# Side-chain chemistry of an antibody Fv against a LytTR family regulator

This site asks a binder to cover charged and greasy surfaces at once. Acidic side chains lie among leucines, isoleucines, aromatic rings and amides, and covering a polar group costs hydration energy unless it finds a new partner. The target was a LytTR family transcriptional regulator from Lacihabitans, possibly a single domain of that protein.

Target sequence: MALKNLHIIRNIELDPEDILMFESDVNYSLIWLQNGRKLTVAKTLKQISEIVKDAPFVRVNRQVMLNAFHVKCLGDNTNKQTVELNNGVKITFSRRRAADAQNYIQKYLIN

Starting Fv: VH: DVQLQESGPGLVKPSQSLSLTCSVTGYSITKYIRDSWIRQFPGNKLEWMGYIRYSGSTNFNPSLKSRFSITRDTSKNQFFLKLNSVTTEDTATYYCTRTDFPGRYRAFWGQGTSVTVSS VL: DIQLTQTTSSLSASLGDRVTISCRASQDVLFMLNWYQQKPDGTVKLLIYYANNLQSGVPSRFTASGSGRDYSLAISNLEQEDIATYFCQQKLSSPITFGGGTKLEIK

A model of the two together, with the target as the first chain:
Amino acid sequence: MALKNLHIIRNIELDPEDILMFESDVNYSLIWLQNGRKLTVAKTLKQISEIVKDAPFVRVNRQVMLNAFHVKCLGDNTNKQTVELNNGVKITFSRRRAADAQNYIQKYLIN
Amino acid sequence: DVQLQESGPGLVKPSQSLSLTCSVTGYSITKYIRDSWIRQFPGNKLEWMGYIRYSGSTNFNPSLKSRFSITRDTSKNQFFLKLNSVTTEDTATYYCTRTDFPGRYRAFWGQGTSVTVSS
Amino acid sequence: DIQLTQTTSSLSASLGDRVTISCRASQDVLFMLNWYQQKPDGTVKLLIYYANNLQSGVPSRFTASGSGRDYSLAISNLEQEDIATYFCQQKLSSPITFGGGTKLEIK
Repeated sequence: MALKNLHIIRNIELDPEDILMFESDVNYSLIWLQNGRKLTVAKTLKQISEIVKDAPFVRVNRQVMLNAFHVKCLGDNTNKQTVELNNGVKITFSRRRAADAQNYIQKYLIN
Repeated sequence: DVQLQESGPGLVKPSQSLSLTCSVTGYSITKYIRDSWIRQFPGNKLEWMGYIRYSGSTNFNPSLKSRFSITRDTSKNQFFLKLNSVTTEDTATYYCTRTDFPGRYRAFWGQGTSVTVSS
Repeated sequence: DIQLTQTTSSLSASLGDRVTISCRASQDVLFMLNWYQQKPDGTVKLLIYYANNLQSGVPSRFTASGSGRDYSLAISNLEQEDIATYFCQQKLSSPITFGGGTKLEIK
């Protein structure tokens, strides 16, 4: 899959691989960068999903759309409803999305 | 021990194509790598030329227009530069780099190879 | 394109000194700014990644800070091996760009 830079922020072209996830925050969304910083944008996750549709982002719950590229692992032996990102952040799948999102993510865990 | 080594001709005539090889040892290809070419002009200025991702997709400096390409041979842990229609303004030291960014950021550079474009 | 300006192109200091090298971006680079050392023989190594993280194997006398458009690299207790040219680099936006470099010489 060819990845192209993203125009989510005016006058800034972001590499999709620098983005860990997007998180809904009331009327805004947060972009979590892999360097540990967060940006606020006046776009909904739905609007962002159209911009990033060719990159490996997947909605995992109402608040979070994560980059499957940056997933370290899915769950553990006792809690299979979570996903851990490469920076150690853990996100809980919504019940409705868990199966489809896990299947999507597993494509990016195989080396 | 990680090593990157550029190889190729040191002299190219104007209007011809420049081809360089980067050979990487001691660091395997991961899904997070970006393999890049960067050149340094006389007078010290560095220019990023572009990179190729693990997926094979590329990102090039628009200043090079369609003259520049990167290809690779993952079985040999190598990647290649091709720059068409060179002029004396392409005279530079050419570096290859490998970066790997999830978790701790890593960047490895070759020693550079001098290329002169001259009649 | 994001322009990076290192206003000091050459800097002379004595062994044991502390020096600071500045880099100003034409726009906010969101901490996506790295520092490289280029030795006189042309070899290049990464010193600092993402504004303030020291790369493994780099002496702790190298530190860095900054935010927004303004970043700096500091070198304490200068040693002879620190003779080099220092470049900042932004990786926020394509094309990836470098500062013009600051050449450090020891008197």

Residues are numbered sequentially along each chain, without an antibody numbering scheme. All structures and binding effects described here came from a prediction model, and none from a laboratory experiment.

In the starting design, the first lead, heavy-chain R34 and R53 formed salt bridges with target D15 and E17, and light-chain K91 paired with target D18. Heavy-chain K31 and Y32 rested against target F69, while light-chain L30 and L92 met a hydrophobic patch comprising target I12, L33 and L39.

## 1. Heavy-chain F101Y, light-chain F31H and S93R

Together, these mutations were predicted to weaken binding sharply, and the starting design was kept. Heavy-chain F101 had packed against target E17, Q34 and H70, light-chain F31 had rested on target R37, and light-chain S93 had grazed target E13. The variant had no reliable pose, so its contacts could not be read and no single mutation could be blamed.

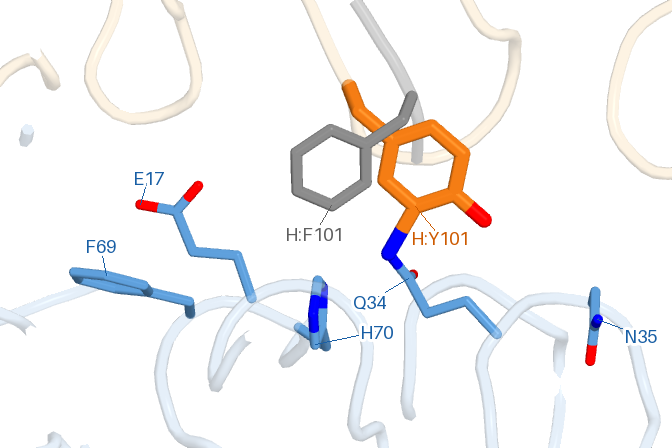
Heavy-chain F101Y near target E17, Q34 and H70, with the old side chain in gray, the new one in orange and target residues in blue. The close-ups each come from a single predicted structure, whose polar contacts are dashed; the text follows the consensus of the predictions, so the two can differ.

## 2. Light-chain F31Y

Predicted affinity rose, and this variant became the current lead. The tyrosine in CDR-L1 packed against target R37 just as phenylalanine had, and its hydroxyl made no evident hydrogen bond. Elsewhere, heavy-chain R53 gained packing against target E17, and heavy-chain N59 hydrogen-bonded to target N5. The benefit may have come from that wider adjustment, since the local contact did not explain it.

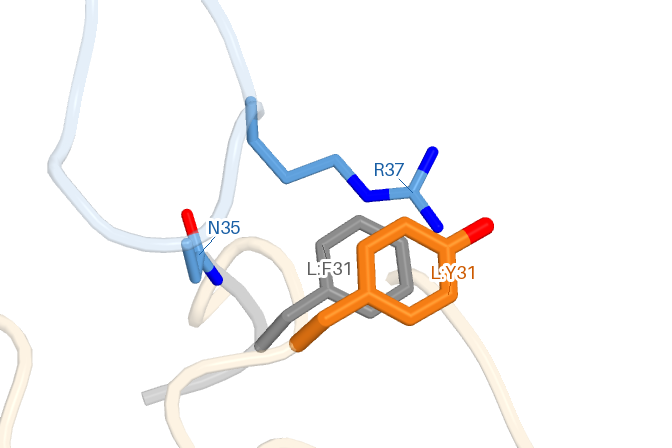
Light-chain F31Y beside target N35 and R37.

## 3. Heavy-chain K31R and G103P, light-chain Y31G

This combination was predicted to strengthen binding, and all three mutations were carried forward in the current lead. In heavy-chain CDR-H1, R31 kept the lysine's packing and backbone hydrogen bond at target F69, then added a bond to the backbone of target Y108 and packing against I110. Arginine's long reach and multiple donors plausibly suited those carbonyls. Neighboring heavy-chain Y32 also gained packing against target H70.

Heavy-chain position 103 made no steady contact before or after, although proline may have stiffened CDR-H3. Light-chain G31 gave up the ring contact and only brushed target N35 and R37. The individual contributions remained unresolved.

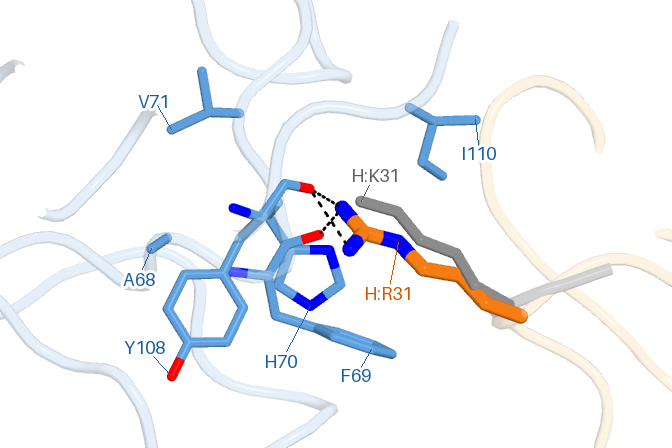
Heavy-chain K31R among target F69, Y108 and I110.

## 4. Heavy-chain R34A and F101L, light-chain G31A

Predicted affinity fell steeply, and the variant was dropped. In the current lead, heavy-chain R34 formed salt bridges with target D15, E17 and D18, whereas alanine made no steady contact. Heavy-chain L101 lost the phenylalanine's packing on target Q34 and merely skimmed F69, and heavy-chain Y32 lost its hold on target F69 and H70. Light-chain A31 gained a backbone hydrogen bond to target N35. Removing a charge from the acidic cluster was a plausible cause, though it was not tested alone.

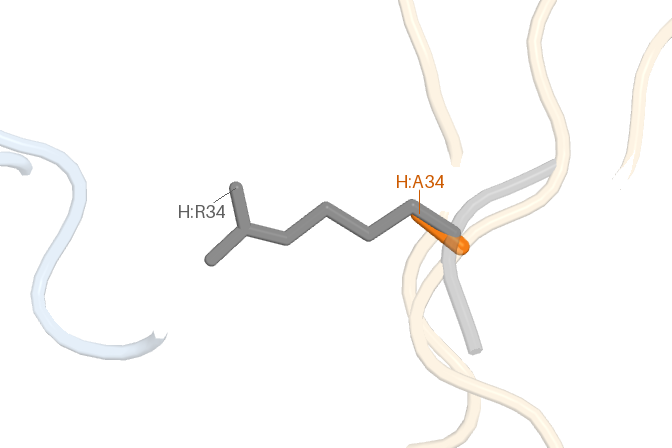
Heavy-chain R34A, with the old binder laid onto the new pose and no target residue close enough to draw.

## 5. Light-chain S93N

This small mutation was predicted to weaken binding greatly and was not kept. Serine in CDR-L3 had packed against target I12 and hydrogen-bonded to the E13 backbone. Asparagine retained the bond but packed on E13 instead. Heavy-chain R34 lost its salt bridge to target D18, and both heavy-chain N59 and light-chain S94 let go of target N5. The larger amide may have unsettled a close-fitting loop.

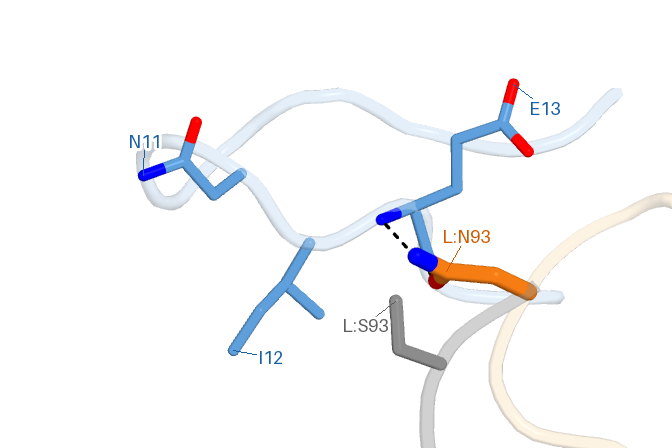
Light-chain S93N alongside target N11, I12 and E13.

## 6. Heavy-chain Y32D and S57H, light-chain L92F

A large fall in predicted affinity left the current lead in place. Light-chain F92 extended the leucine's contact with target I12 to L14, L33 and L39, and heavy-chain H57 reached target L3 as well as M1. Heavy-chain D32, however, barely reached target F69, giving up the tyrosine's packing on F69 and H70 and its bonds to F69 and N86. Heavy-chain R31 also lost its F69 packing. A carboxylate probably suited this aromatic surface poorly, but either larger side chain could also have contributed.

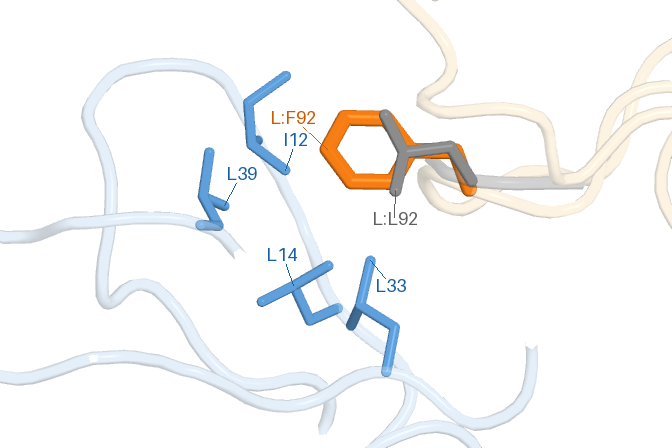
Light-chain L92F against target I12, L14, L33 and L39.

## 7. Light-chain K91R

Predicted affinity was essentially unchanged, so lysine stayed. Both side chains formed a salt bridge with target D18, suggesting that either positive group could serve at this CDR-L3 position.

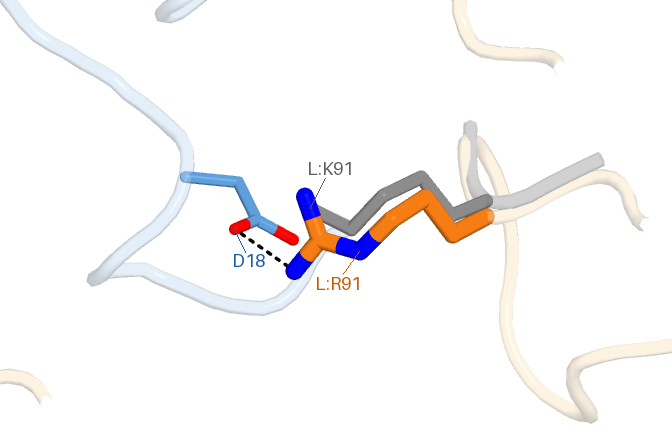
Light-chain K91R facing target D18.

## 8. Heavy-chain R31T, light-chain M32I and S94K

The three mutations were predicted to weaken binding severely and were discarded. In the current lead, heavy-chain R31 spanned target F69, Y108 and I110, light-chain M32 packed against target N35, and light-chain S94 hydrogen-bonded to target N5 and the E13 backbone. No dependable pose emerged for the variant, leaving it unclear which contacts had been disrupted.

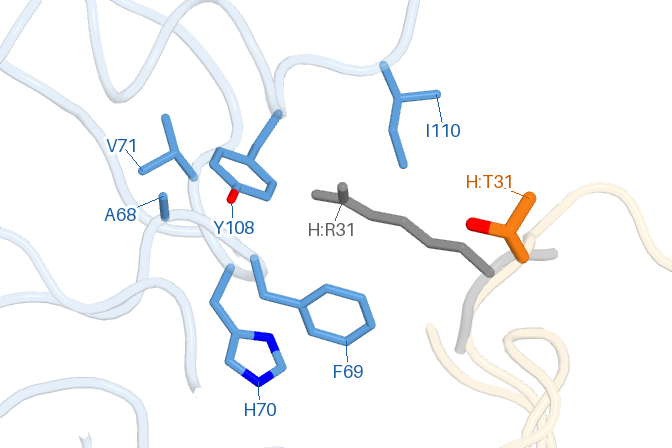
Heavy-chain R31T near target F69, Y108 and I110, with the variant laid onto the earlier design's pose.

## 9. Light-chain M32I

On its own, this mutation made predicted affinity fall sharply, and methionine was retained. Isoleucine packed against target L33 instead of N35. Heavy-chain N59 and light-chain S94 lost their bonds to target N5, while heavy-chain R53 gained bonds to N5 and the L3 backbone. A branched side chain may have fitted less well than flexible methionine, and this mutation could have accounted for much of the loss in variant 8.

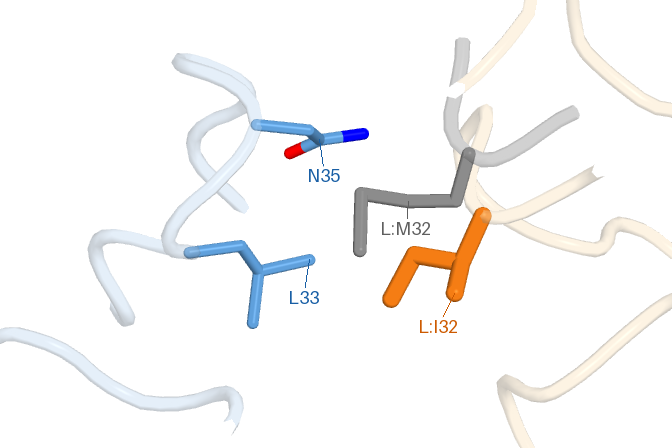
Light-chain M32I between target L33 and N35.

## 10. Light-chain N52D

Binding was predicted to stay about the same, and the mutation was not adopted. Neither residue at this CDR-L2 position made steady contact with the target, which probably explained why the added charge mattered little.

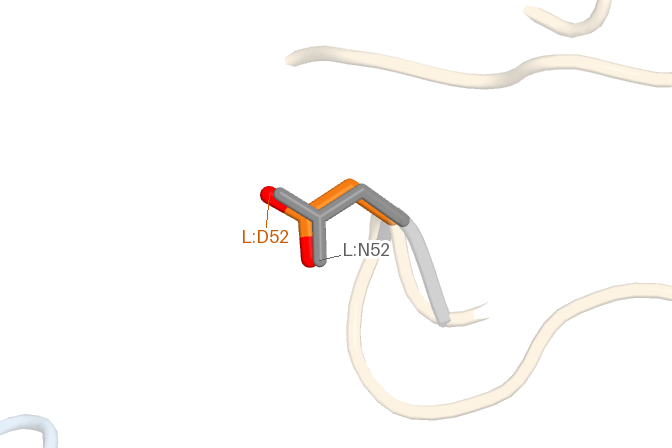
Light-chain N52D, with no target residue near enough to be drawn.

## 11. Heavy-chain Y32V

Predicted affinity held roughly level, and the current lead kept its tyrosine. Valine preserved packing against target F69 and H70 but lacked the hydrogen bonds to the F69 backbone and N86. Heavy-chain R31 also lost its backbone bonds while gaining packing on target Y108, and light-chain S94 released target N5. Read alongside the aspartate in variant 6, this suggested that nonpolar packing mattered more here than hydrogen bonding.

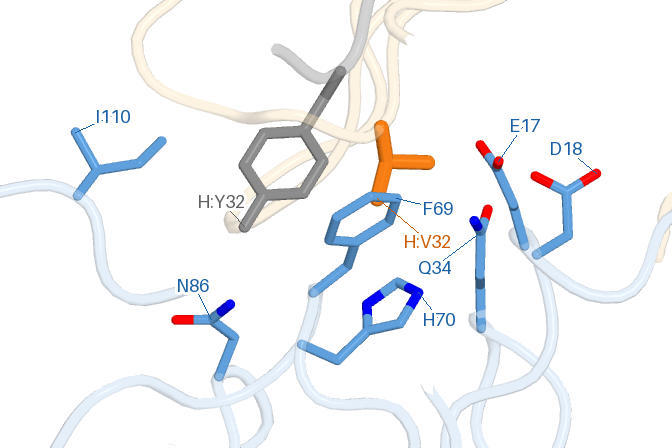
Heavy-chain Y32V near target F69, H70 and N86.

## 12. Heavy-chain R53I

This mutation was predicted to weaken binding and was set aside. Isoleucine in CDR-H2 kept the packing against target L3 but lost the salt bridge to D15 and the contact with E17. The pose shifted, and heavy-chain Y32 lost its H70 packing and F69 backbone bond. Arginine apparently did two jobs, covering leucine with its stem and pairing with aspartate at its tip.

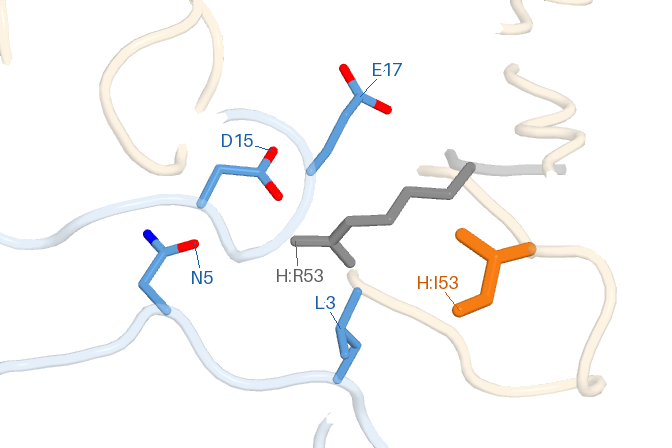
Heavy-chain R53I among target L3, N5, D15 and E17.

## 13. Heavy-chain S55N

Predicted affinity fell substantially, so serine remained. It had only grazed target M1, whereas asparagine hydrogen-bonded to the M1 backbone and packed against A2 and L3. Light-chain S94 lost its bond to target N5, but that had also happened without penalty in variant 11. The contacts did not explain the result.

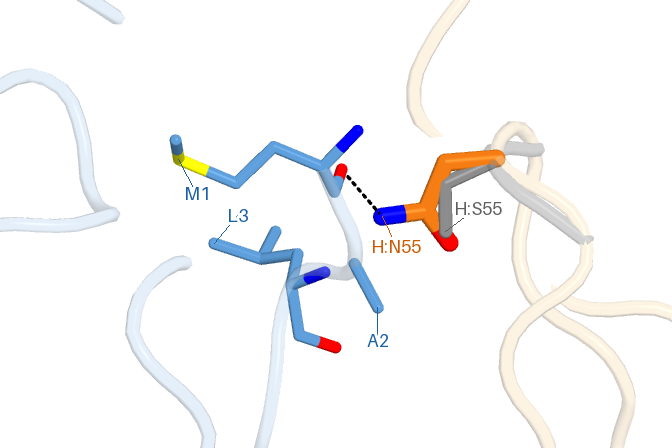
Heavy-chain S55N by target M1, A2 and L3, with the old binder laid onto the new pose.

## 14. Heavy-chain R31L, Y51N and S57V

This set was predicted to weaken binding markedly and was not carried forward. It replaced the arginine spanning target F69, Y108 and I110, the tyrosine bonded to target D15, and the serine resting on target M1. Leucine has no side-chain donors, and asparagine is much shorter than tyrosine, but the pose was too uncertain to show what either did.

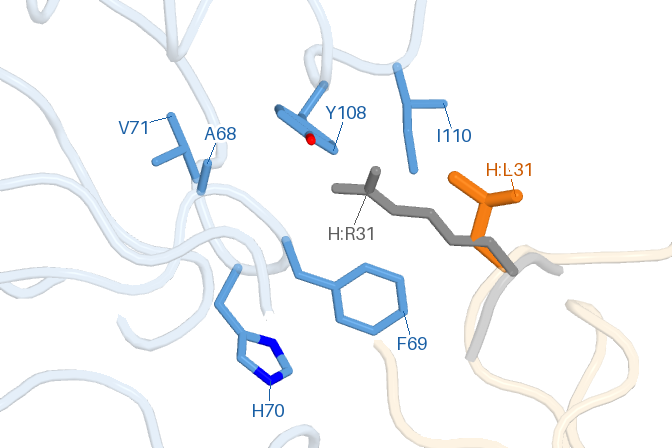
Heavy-chain R31L near target F69, Y108 and I110, with the variant laid onto the earlier design's pose.

## 15. Light-chain G31A

Predicted affinity scarcely moved, and glycine was kept. Alanine formed a backbone hydrogen bond to target N35, where glycine had only brushed N35 and R37. This tolerance pointed toward the heavy-chain mutations as the source of the loss in variant 4.

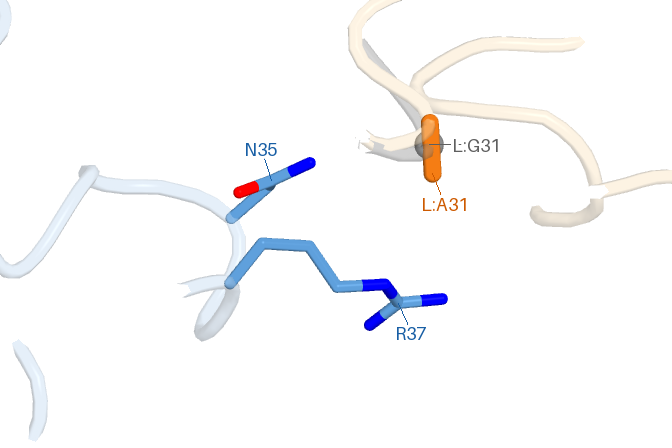
Light-chain G31A next to target N35 and R37.

## 16. Heavy-chain R31W

Tryptophan was predicted to weaken binding greatly, and the current lead stood. It packed against target F69, Y108 and I110 but made neither of arginine's backbone hydrogen bonds. Since variant 11 had tolerated losing those bonds, the missing charge or the rigid bulk of the ring may have mattered more.

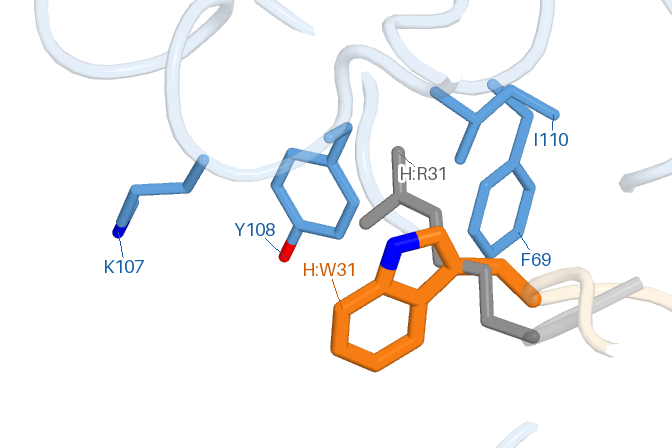
Heavy-chain R31W among target F69, Y108 and I110, with the old binder laid onto the new pose.

## 17. Heavy-chain R31K, S55G and P102K

Predicted affinity fell, and none of these mutations was kept. Heavy-chain K31 still packed on target F69 but bonded to the K107 backbone instead of those of F69 and Y108, and it no longer touched I110. Heavy-chain G55 lost serine's faint contact with target M1. Heavy-chain K102 kept the packing on target N86 and added bonds to the F69 and V71 backbones, while heavy-chain Y32 lost its F69 and N86 bonds and its H70 packing. The lysine at 102 may have competed with that tyrosine, although the effects could not be separated.

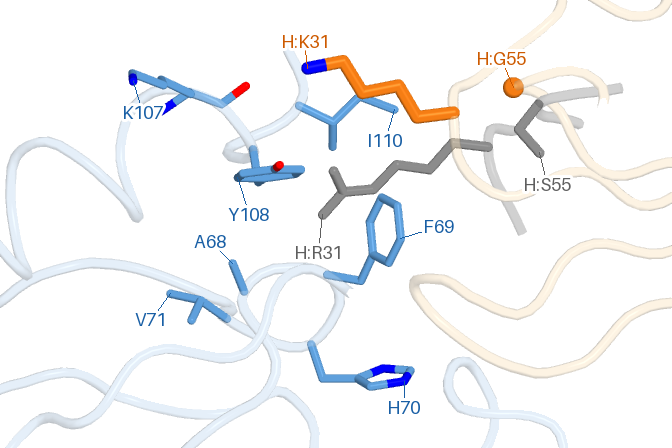
Heavy-chain R31K and S55G, shown with target F69, K107, Y108 and I110.

## 18. Heavy-chain P102L

No appreciable change in binding was predicted, and proline stayed. Leucine packed against target N86 as proline had, suggesting that this CDR-H3 contact did not require the ring.

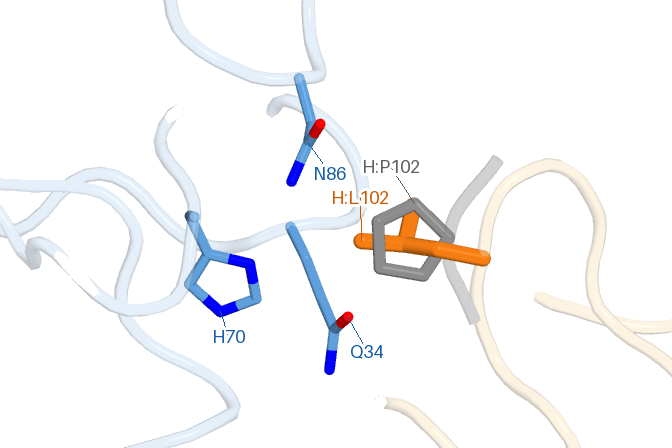
Heavy-chain P102L near target Q34, H70 and N86.

## The final design

Variant 3 was the best overall, with a confidently modelled interface and a far better predicted affinity than the start. It carried heavy-chain K31R and G103P, plus glycine at light-chain position 31, reached from phenylalanine by way of tyrosine.

Final Fv: VH: DVQLQESGPGLVKPSQSLSLTCSVTGYSITRYIRDSWIRQFPGNKLEWMGYIRYSGSTNFNPSLKSRFSITRDTSKNQFFLKLNSVTTEDTATYYCTRTDFPPRYRAFWGQGTSVTVSS VL: DIQLTQTTSSLSASLGDRVTISCRASQDVLGMLNWYQQKPDGTVKLLIYYANNLQSGVPSRFTASGSGRDYSLAISNLEQEDIATYFCQQKLSSPITFGGGTKLEIK

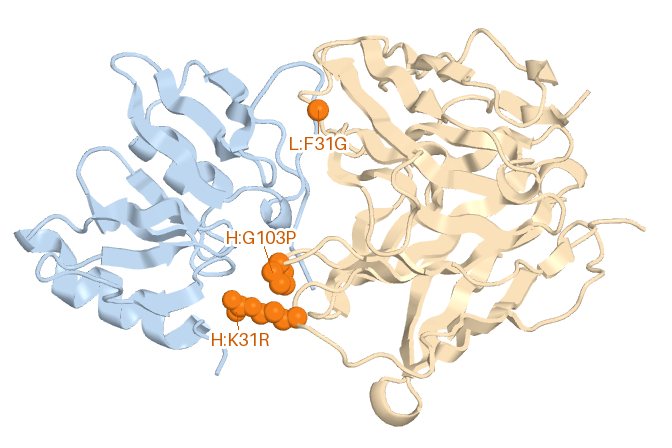
The whole final complex, with the target in pale blue, the binder in pale orange and side chains that differ from the start as orange spheres.

## What this target wants from a binder

The predictions favored positive charge facing target D15, E17 and D18, supplied by heavy-chain R34 and R53 and by lysine or arginine at light-chain 91. Heavy-chain Y51 added a hydrogen bond to D15. Around target F69, they favored arginine at heavy-chain 31 and a side chain capable of nonpolar packing, tyrosine or valine, at heavy-chain 32.

Light-chain L30 and L92 covered the hydrophobic patch and heavy-chain F101 rested on target Q34, though none was varied alone. The models preferred flexible methionine at light-chain 32 and small serines at light-chain 93 and heavy-chain 55. There was some latitude at light-chain 31 and 52 and at heavy-chain 102.

The predictions argued against removing charge opposite the acidic cluster, placing tryptophan at heavy-chain 31 or isoleucine at light-chain 32, and enlarging either of those serines to asparagine. Extra contacts were an unreliable guide, since several variants gained them while predicted affinity fell.